# Substitutions in an antibody Fv directed at acetolactate synthase

Target, acetolactate synthase (possibly a single domain): MIALTVRIDTLDALNVRLALHRALGDRIGVYLLSVDHAHAQSTLELQCERGELDAMMAAIMRGLPCAEFGPARPAAAITER

Starting antibody Fv: VH: QVQLQESGPGLVKPSETLSLTCTVSGFSDTFYQSHWVRQAPGKGLEWLGVINNYGTADYNTPFTSRLTISVDTSKNQFSLKLSSVTAADTAVYYCARQRSGAFQHWGQGTLVTVSS VL: EIVLTQSPDFQSVTPKEKVTITCRASQSVGNYLHWYQQKPDQSPKLLIKHASTLQSGIPSRFSGSGSGTDFTLTINSLEAEDAATYYCQQSSSYQPTFGQGTKLEIK

Predicted structure:
Amino acid sequence: MIALTVRIDTLDALNVRLALHRALGDRIGVYLLSVDHAHAQSTLELQCERGELDAMMAAIMRGLPCAEFGPARPAAAITER
Amino acid sequence: QVQLQESGPGLVKPSETLSLTCTVSGFSDTFYQSHWVRQAPGKGLEWLGVINNYGTADYNTPFTSRLTISVDTSKNQFSLKLSSVTAADTAVYYCARQRSGAFQHWGQGTLVTVSS
Amino acid sequence: EIVLTQSPDFQSVTPKEKVTITCRASQSVGNYLHWYQQKPDQSPKLLIKHASTLQSGIPSRFSGSGSGTDFTLTINSLEAEDAATYYCQQSSSYQPTFGQGTKLEIK
């Protein structure tokens, strides 16, 4: 599992989930980490299998023009099936 | 807080490659969406391209064959190379950081003149 | 590509007057439309983000409105230091574009 941190406009949170489910189906985790009210942005942690990281980044870039990419790191497996 | 500084040669000969570096400093931020924008003398702003932390770049369509943007995250730098320049590439070149879709932080700009 | 068309290209204005600059997008950009001020020999400066959000440090005489395709920047009581070129910029697509600019001069 890989955890990728992404910062987006707070109003775009649904669009992130829709774009990722369209590209990768239901095997991704999307977790809110924090909200920056001064800039109306949210920081999310996105979890996927290692082999899906490039597809996840491409889906975000296509669907979320304001998305900003943060660090990626190994993550513990989350519940699945 | 966030500061950007362009550096590179101010004069480039026609047909050669224009090469610039932007150094990002100030308030620490691990999110990275960095842009190049230029402005020819007396003209408007023209977006050139963007790069993220992972080296994934996107370019304005007219520049896709000539423009390369790269990043060195260990130095907090990103760079531009524009090949096969002509006088039409004479401009002030800005680096900029995007926040929430807008360019909130800009470098001071550097004039690059393409001349024999 | 999303084309932004500003109007007017140039305006000569008297201090204390209200100034209106428009930006029209070739397709809907929602509220992802931003305004910049650029004075001679300076970098652009963000005035308004997301159509109407005035940025910190920008005088309250500046305001923005609109959504979708039609946007307006208003300077309620023009001051001499407002002589500059103004640009709109969209972030609705991953590739941003700028309007052609509107130059304001003082009469």

All structures and binding effects here are computed, and none is measured. Numbering runs sequentially along each chain. Binder residues are marked VH or VL, and unmarked residues belong to the target.

The site spans strands, helices and loops. In the starting model, VH Phe31 of CDR-H1 lies across Thr5, Val6, Arg7, Thr43 and Glu68 to Gly70, while VH Asp29 pairs with Arg7. In CDR-H2, VH Tyr54 hydrogen-bonds to the backbone of Gly70 and Ala72, and VH Thr56 touches Met61 on a helix. In CDR-H3, VH Arg99 pairs with Asp36 and VH Ser100 hydrogen-bonds to Asp9. VL Tyr32 meets Asp12 and Cys66.

Each trial modifies the parent sequence, meaning the best design so far, and is compared with it.

## 1. VH Y32F

With VH Y32F, the binder is predicted to bind much as before. The tyrosine only grazes Phe69, whereas the phenylalanine makes a backbone-to-backbone hydrogen bond with it. That bond needs no particular side chain, and the hydroxyl appears dispensable. The substitution is not kept.

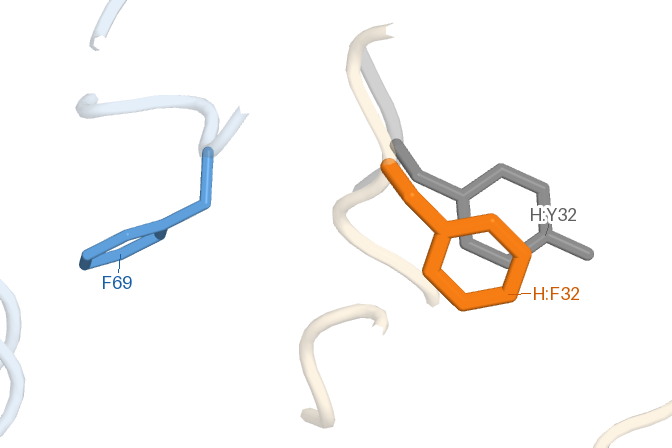
VH Y32F beside Phe69, with the old side chain gray, the new one orange and target residues blue. The close-ups each come from a single predicted structure, whose polar contacts are dashed; the discussion ignores those that don't recur across predictions.

## 2. VH T56I and VL N31S

Modelling VH T56I with VL N31S suggests essentially unchanged binding. VH Thr56 touches only Met61, while the larger, nonpolar isoleucine also reaches Asp54, Met57 and Ala58. VL residue 31 has no lasting contact in either form. Covering more of the helix brings no evident gain here, and the parent sequence stands.

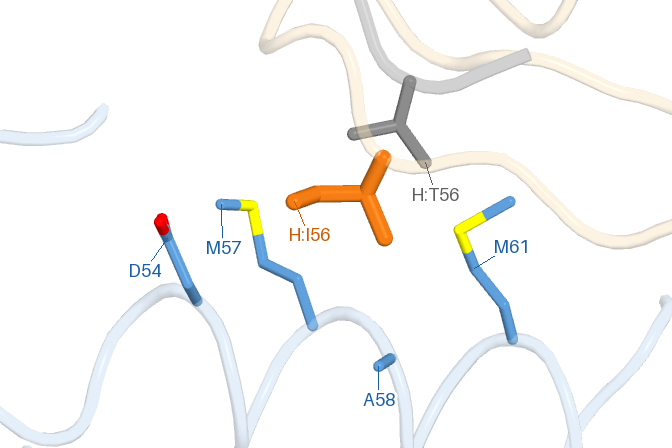
VH T56I with Asp54, Met57, Ala58 and Met61.

## 3. VH Y32L and VH N52F

The predicted affinity of the VH Y32L, VH N52F variant comes out about even with the parent sequence. VH Leu32 gives up a faint contact with Phe69, and VH Phe52 adds Met61 to the Phe69 contact that asparagine makes. However, VH Tyr54 loses both hydrogen bonds to the target backbone, and VH Thr56 leaves Met61. Gains and losses may cancel, and neither substitution is kept.

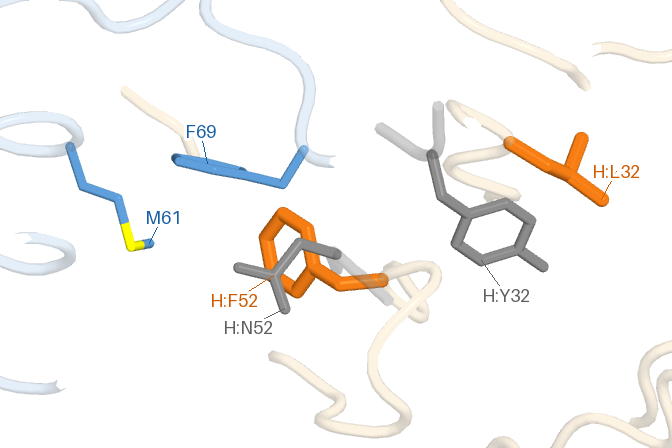
VH N52F and VH Y32L with Met61 and Phe69.

## 4. VH T30D and VH T56V

Computed binding for VH T30D with VH T56V is roughly unaltered. VH Thr30 brushes Phe69, Gly70 and Pro71, whereas aspartate settles against Pro71. Valine replaces the hydroxyl of VH Thr56 with a methyl and touches Met57 as well as Met61. These modest additions yield no net benefit together, so the parent sequence stays.

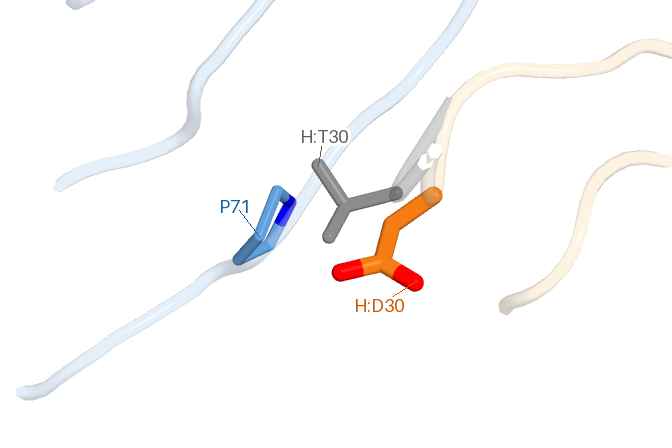
VH T30D beside Pro71.

## 5. VH F31W and VH T56A

The complex bearing VH F31W and VH T56A is predicted to be looser than that of the parent sequence. The variant cannot be placed reliably on the target, so its contacts are unknown. Tryptophan may be too bulky for the strand surface under VH Phe31, or alanine too short to reach Met61. Both are discarded.

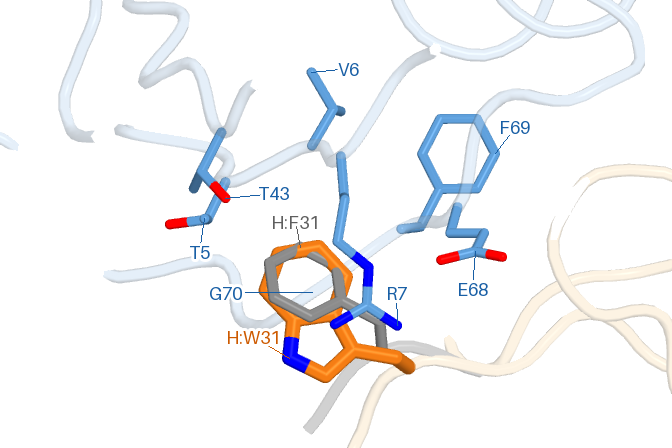
VH F31W with Thr5, Val6, Arg7, Thr43 and Glu68 to Gly70.

## 6. VH T56I and VH D58F

With VH T56I and VH D58F, the binder is expected to bind more tightly. VH Ile56 again extends from Met61 to Asp54, Met57 and Ala58. VH Asp58 has no stable partner, but phenylalanine lies against Ala58, Met61 and Arg62. A ring suits the methionine and the aliphatic stem of the arginine.

Since the isoleucine brings no gain in trial 2, the phenylalanine plausibly matters, although the two may work together. Both enter the parent sequence.

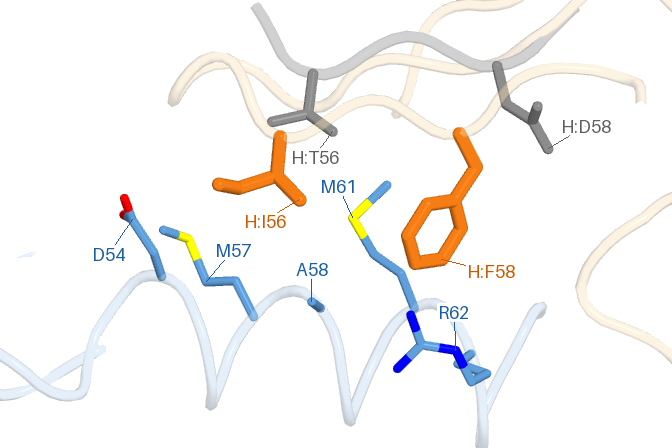
VH T56I and VH D58F with Asp54, Met57, Ala58, Met61 and Arg62.

## 7. VH Q33Y and VH F58Y

Modelling VH Q33Y with VH F58Y suggests poorer binding. Like the glutamine, VH Tyr33 touches Met61 and Phe69 and hydrogen-bonds to the Ala67 backbone, and it adds packing against Ala67. VH Tyr58 keeps Met61 and Arg62, trades Ala58 packing for a hydrogen bond to its backbone, and also bonds to Arg62.

The contacts do not explain the decline, though crowding or the cost of burying hydroxyls could. The pair is dropped.

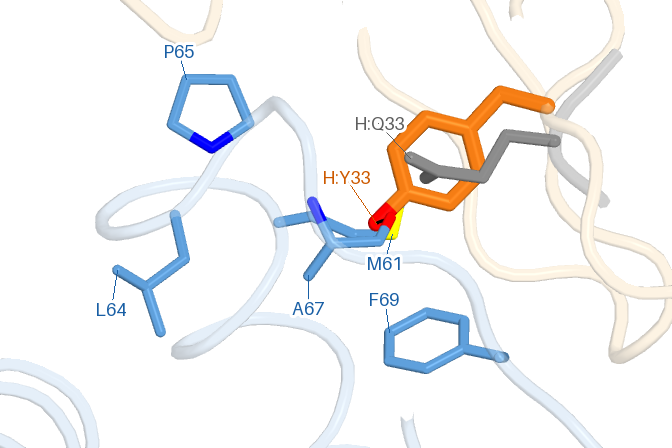
VH Q33Y with Met61, Leu64, Pro65, Ala67 and Phe69.

## 8. VL S92A

The computed affinity of the VL S92A variant is about level with the parent sequence. Serine and alanine alike only skim Pro65, so this CDR-L3 hydroxyl seems to contribute little. Elsewhere, VH Ser100 loses its hydrogen bond to Asp9 at no apparent cost. The serine is retained.

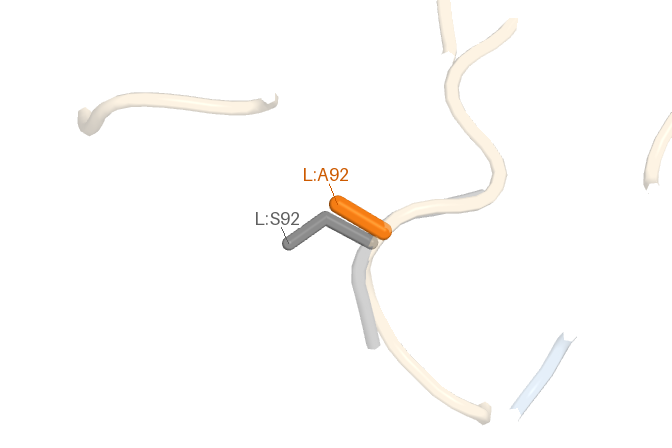
VL S92A, with no target residue near enough to draw.

## 9. VH Q33N and VL S92A

For VH Q33N with VL S92A, the calculation gives much the same binding. The shorter amide at VH 33 keeps the bond to the Ala67 backbone but no longer reaches Met61 or Phe69. VL Ala92 again grazes Pro65. VH Gln98 loses its bond to the Pro65 backbone, while VH Phe31 gains Pro71 and VH Tyr54 gains Phe69, perhaps in compensation. Neither substitution is carried forward.

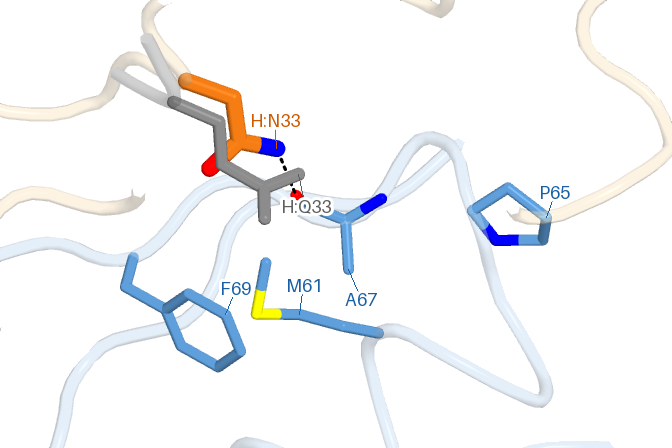
VH Q33N with Met61, Pro65, Ala67 and Phe69.

## 10. VH F58V and VL Y32N

The modelled complex with VH F58V and VL Y32N is looser than that of the parent sequence. Valine keeps Met61 and Arg62 but loses Ala58. VL Tyr32 hydrogen-bonds to Asp9 and Asp12 and rests on Cys66, whereas asparagine scarcely reaches Asp9. The bonds from VH Gln98 to Pro65 and VH Ser100 to Asp9 also disappear. Either smaller side chain could be responsible, and both are rejected.

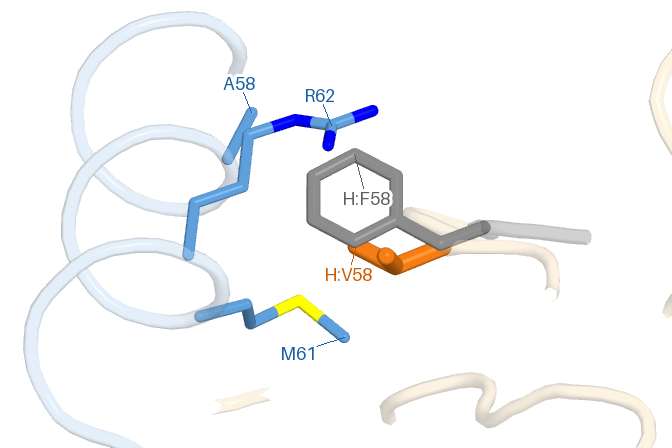
VH F58V with Ala58, Met61 and Arg62.

## 11. VH N52L and VL Y94L

With VH N52L and VL Y94L, the binder is predicted to bind less tightly. VH Leu52 adds Met57 to the asparagine's contacts with Met61 and Phe69, and VL residue 94 moves from Arg62 to Met61. VH Asn53 gains a bond to the Phe69 backbone and VH Tyr54 trades Leu4 for Pro71, but VH Ile56 loses Ala58 and Met61. The leucines may compete with it for the same surface. The parent sequence stands.

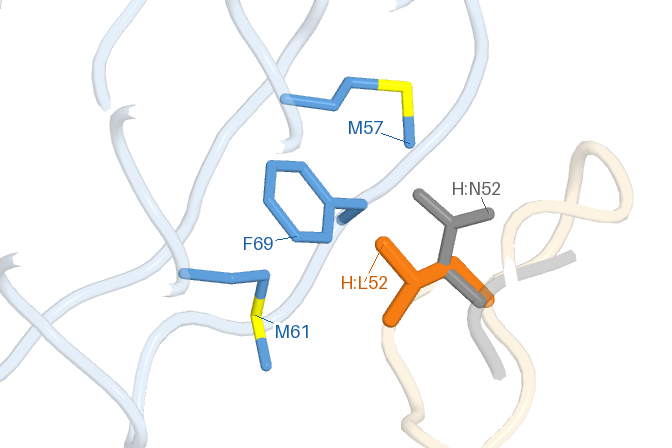
VH N52L with Met57, Met61 and Phe69.

## 12. VH F58M and VL Y94A

Modelling VH F58M with VL Y94A suggests little change in binding. Methionine loses Ala58 but holds Met61 and Arg62, and VL Ala94 touches Arg62 as the tyrosine does. A long nonpolar side chain thus appears able to replace the ring at VH 58, at least in this pairing. Valine has the same partners in trial 10, which casts some suspicion on VL Y32N there. Nothing is adopted.

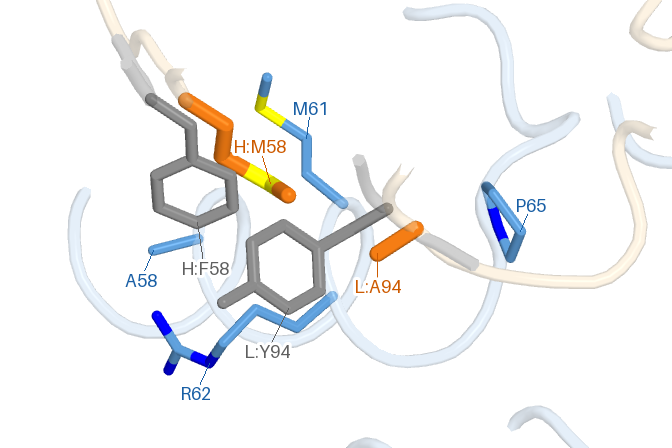
VH F58M and VL Y94A with Ala58, Met61, Arg62 and Pro65.

## 13. VH D29K and VH N52W

The predicted affinity of the VH D29K, VH N52W variant falls far behind the parent sequence. No dependable bound arrangement emerges, so only the old contacts offer clues. Lysine puts a positive charge where aspartate pairs with Arg7, and tryptophan may overfill the space beside Met61 and Phe69. The effects cannot be separated, and both substitutions are discarded.

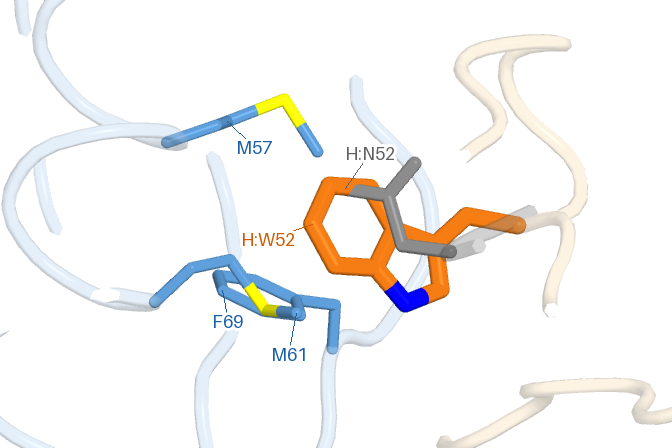
VH N52W with Met57, Met61 and Phe69.

## 14. VH D29Q

Computed binding for VH D29Q is about the same. The neutral glutamine gives up the Arg7 salt bridge and finds no other partner. VH Phe31 also loses Val6, VH Tyr54 loses Leu4, and VH Gln98 loses its bond to Pro65. The salt bridge therefore seems dispensable, and its loss alone is unlikely to explain trial 13. The aspartate stays.

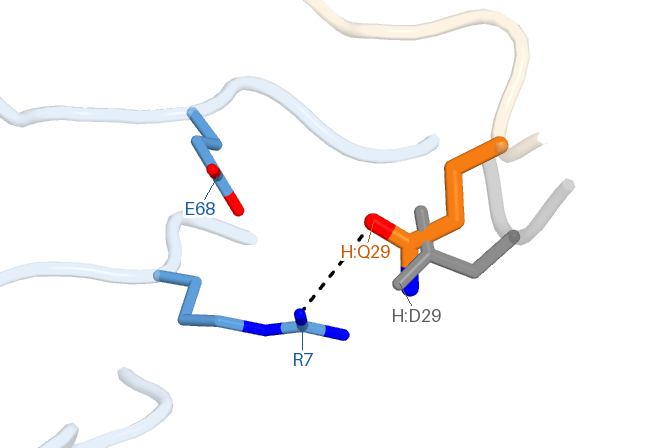
VH D29Q with Arg7 and Glu68.

## 15. VL Q95L and VL P96T

The complex bearing VL Q95L and VL P96T is predicted to be tighter than that of the parent sequence. Neither CDR-L3 position makes a lasting target contact before or after, and VH Phe31 loses Val6, so the contacts do not account for the gain. Replacing a proline might alter the loop's shape or its fit against VH. Both substitutions join the parent sequence.

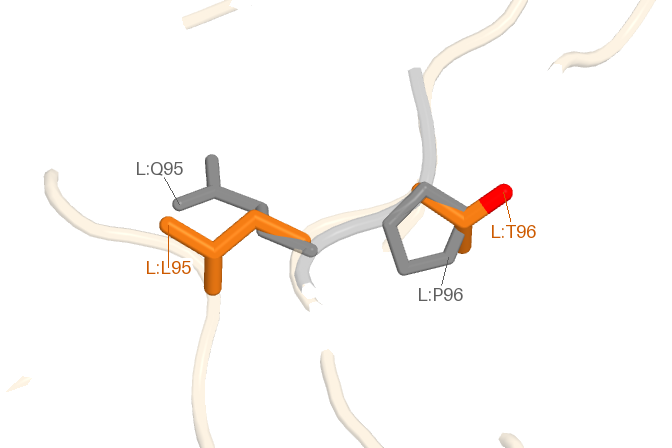
VL Q95L and VL P96T, with no target residue near enough to draw.

## 16. VH T30P and VH F58D

With VH T30P and VH F58D, the binder is expected to bind more weakly. Proline touches Pro71, where VH Thr30 now has no stable contact. VH Asp58 forms a salt bridge with Arg62 but gives up the ring's packing against Ala58, Met61 and Arg62. Elsewhere, VH Phe31 gains Val6, VH Arg99 gains His39, and VL Tyr32 loses its bond to Asp9.

A charge pair may be poor compensation for nonpolar packing, although proline could also strain CDR-H1. Neither is kept.

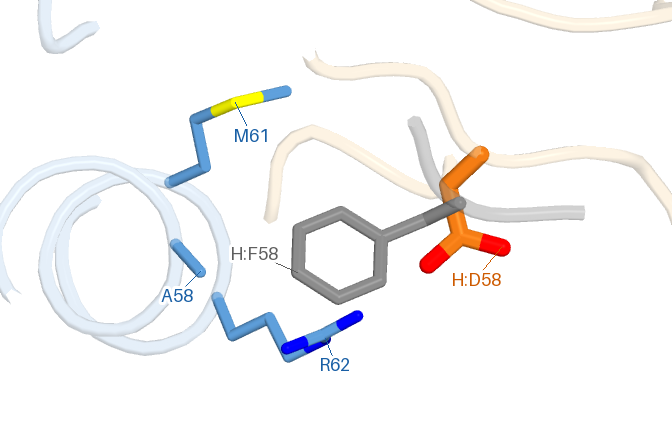
VH F58D with Ala58, Met61 and Arg62.

## 17. VH T30D

Modelling VH T30D alone suggests far better binding. Aspartate rests against Pro71, whereas threonine has no steady partner. VH Phe31 gains Val6 and Thr43, and VH Tyr32 forms a backbone-to-backbone hydrogen bond with Phe69, although VL Tyr32 loses its bond to Asp9.

The aspartate makes no salt bridge, so it may act by seating CDR-H1 better against the strands. It also touches Pro71 in trial 4, with no gain alongside VH T56V, so the benefit seems to depend on the surrounding sequence. It enters the parent sequence.

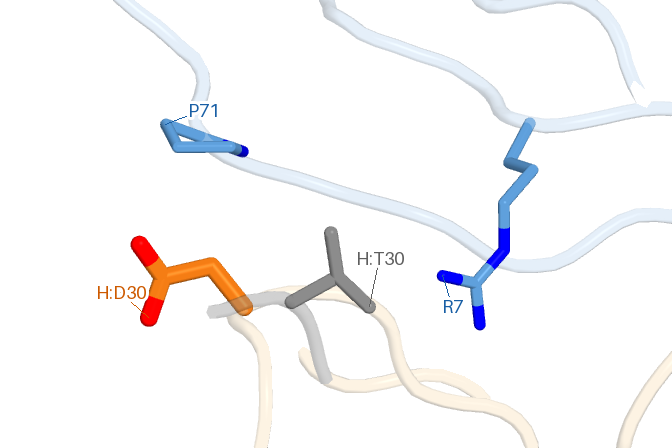
VH T30D with Arg7 and Pro71.

## 18. VH N52P and VH I56V

The predicted affinity of the VH N52P, VH I56V variant comes out far behind the parent sequence. Proline keeps Phe69 but exchanges Met61 for Met57, and valine retains only Asp54 of the isoleucine's helix contacts. VH Phe58 loses Arg62, VH Gln33 shifts from Phe69 to Ala67, and the bond to the Gly70 backbone passes from VH Tyr54 to VH Asn53. Since VH Val56 is tolerated in trial 4, distortion of CDR-H2 by proline is plausible but unproven. Both are rejected.

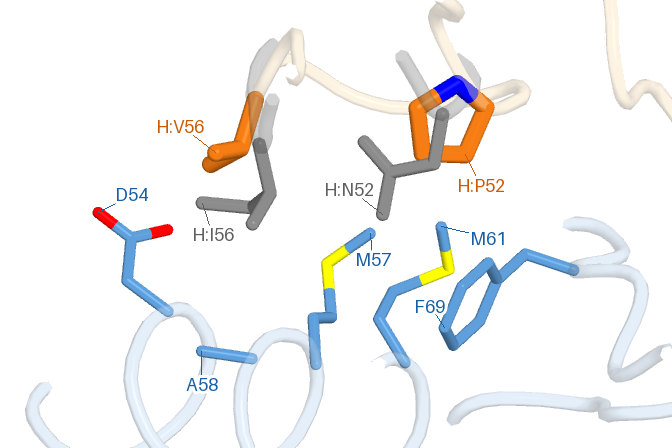
VH I56V and VH N52P with Asp54, Met57, Ala58, Met61 and Phe69.

## The resulting design and the target's preferences

The best design is that of trial 17: VH: QVQLQESGPGLVKPSETLSLTCTVSGFSDDFYQSHWVRQAPGKGLEWLGVINNYGIAFYNTPFTSRLTISVDTSKNQFSLKLSSVTAADTAVYYCARQRSGAFQHWGQGTLVTVSS VL: EIVLTQSPDFQSVTPKEKVTITCRASQSVGNYLHWYQQKPDQSPKLLIKHASTLQSGIPSRFSGSGSGTDFTLTINSLEAEDAATYYCQQSSSYLTTFGQGTKLEIK

It carries VH T30D, T56I and D58F together with VL Q95L and P96T. It is predicted to bind far better than the starting Fv, and its interface is modelled with confidence.

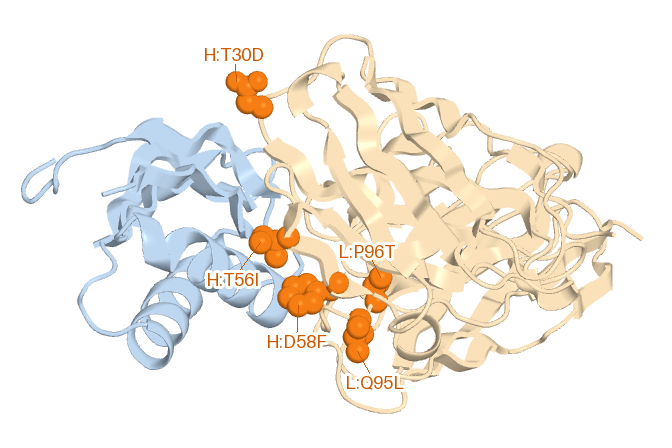
The whole final complex, with the target pale blue, the binder pale orange and side chains that differ from the start as orange spheres.

The predictions favor nonpolar coverage of the helix around Met61, with isoleucine at VH 56 and phenylalanine, or perhaps methionine, at VH 58. Along the strands they favor VH Asp30 beside VH Phe31 in this background, with VH Tyr32 and VH Tyr54 hydrogen-bonding to the target backbone. VL Leu95 and VL Thr96 are favored as a pair, apparently indirectly.

Polar side chains complete the modelled interface. VL Tyr32 bonds to Asp12, VH Gln98 to the backbone of Pro65 to Ala67, VH Arg99 to Asp36 and Gln41, and VH Ser100 to Asp9, although these CDR-H3 positions are never varied.

The predictions disfavor variants with tryptophan at VH 31, tyrosine at VH 33, lysine at VH 29 or asparagine at VL 32. The same holds for leucine, tryptophan or proline at VH 52, and aspartate, valine or tyrosine at VH 58. Each warning comes from paired substitutions, so none isolates a single residue. Overall, the predictions favor added packing that leaves the neighboring loop contacts in place.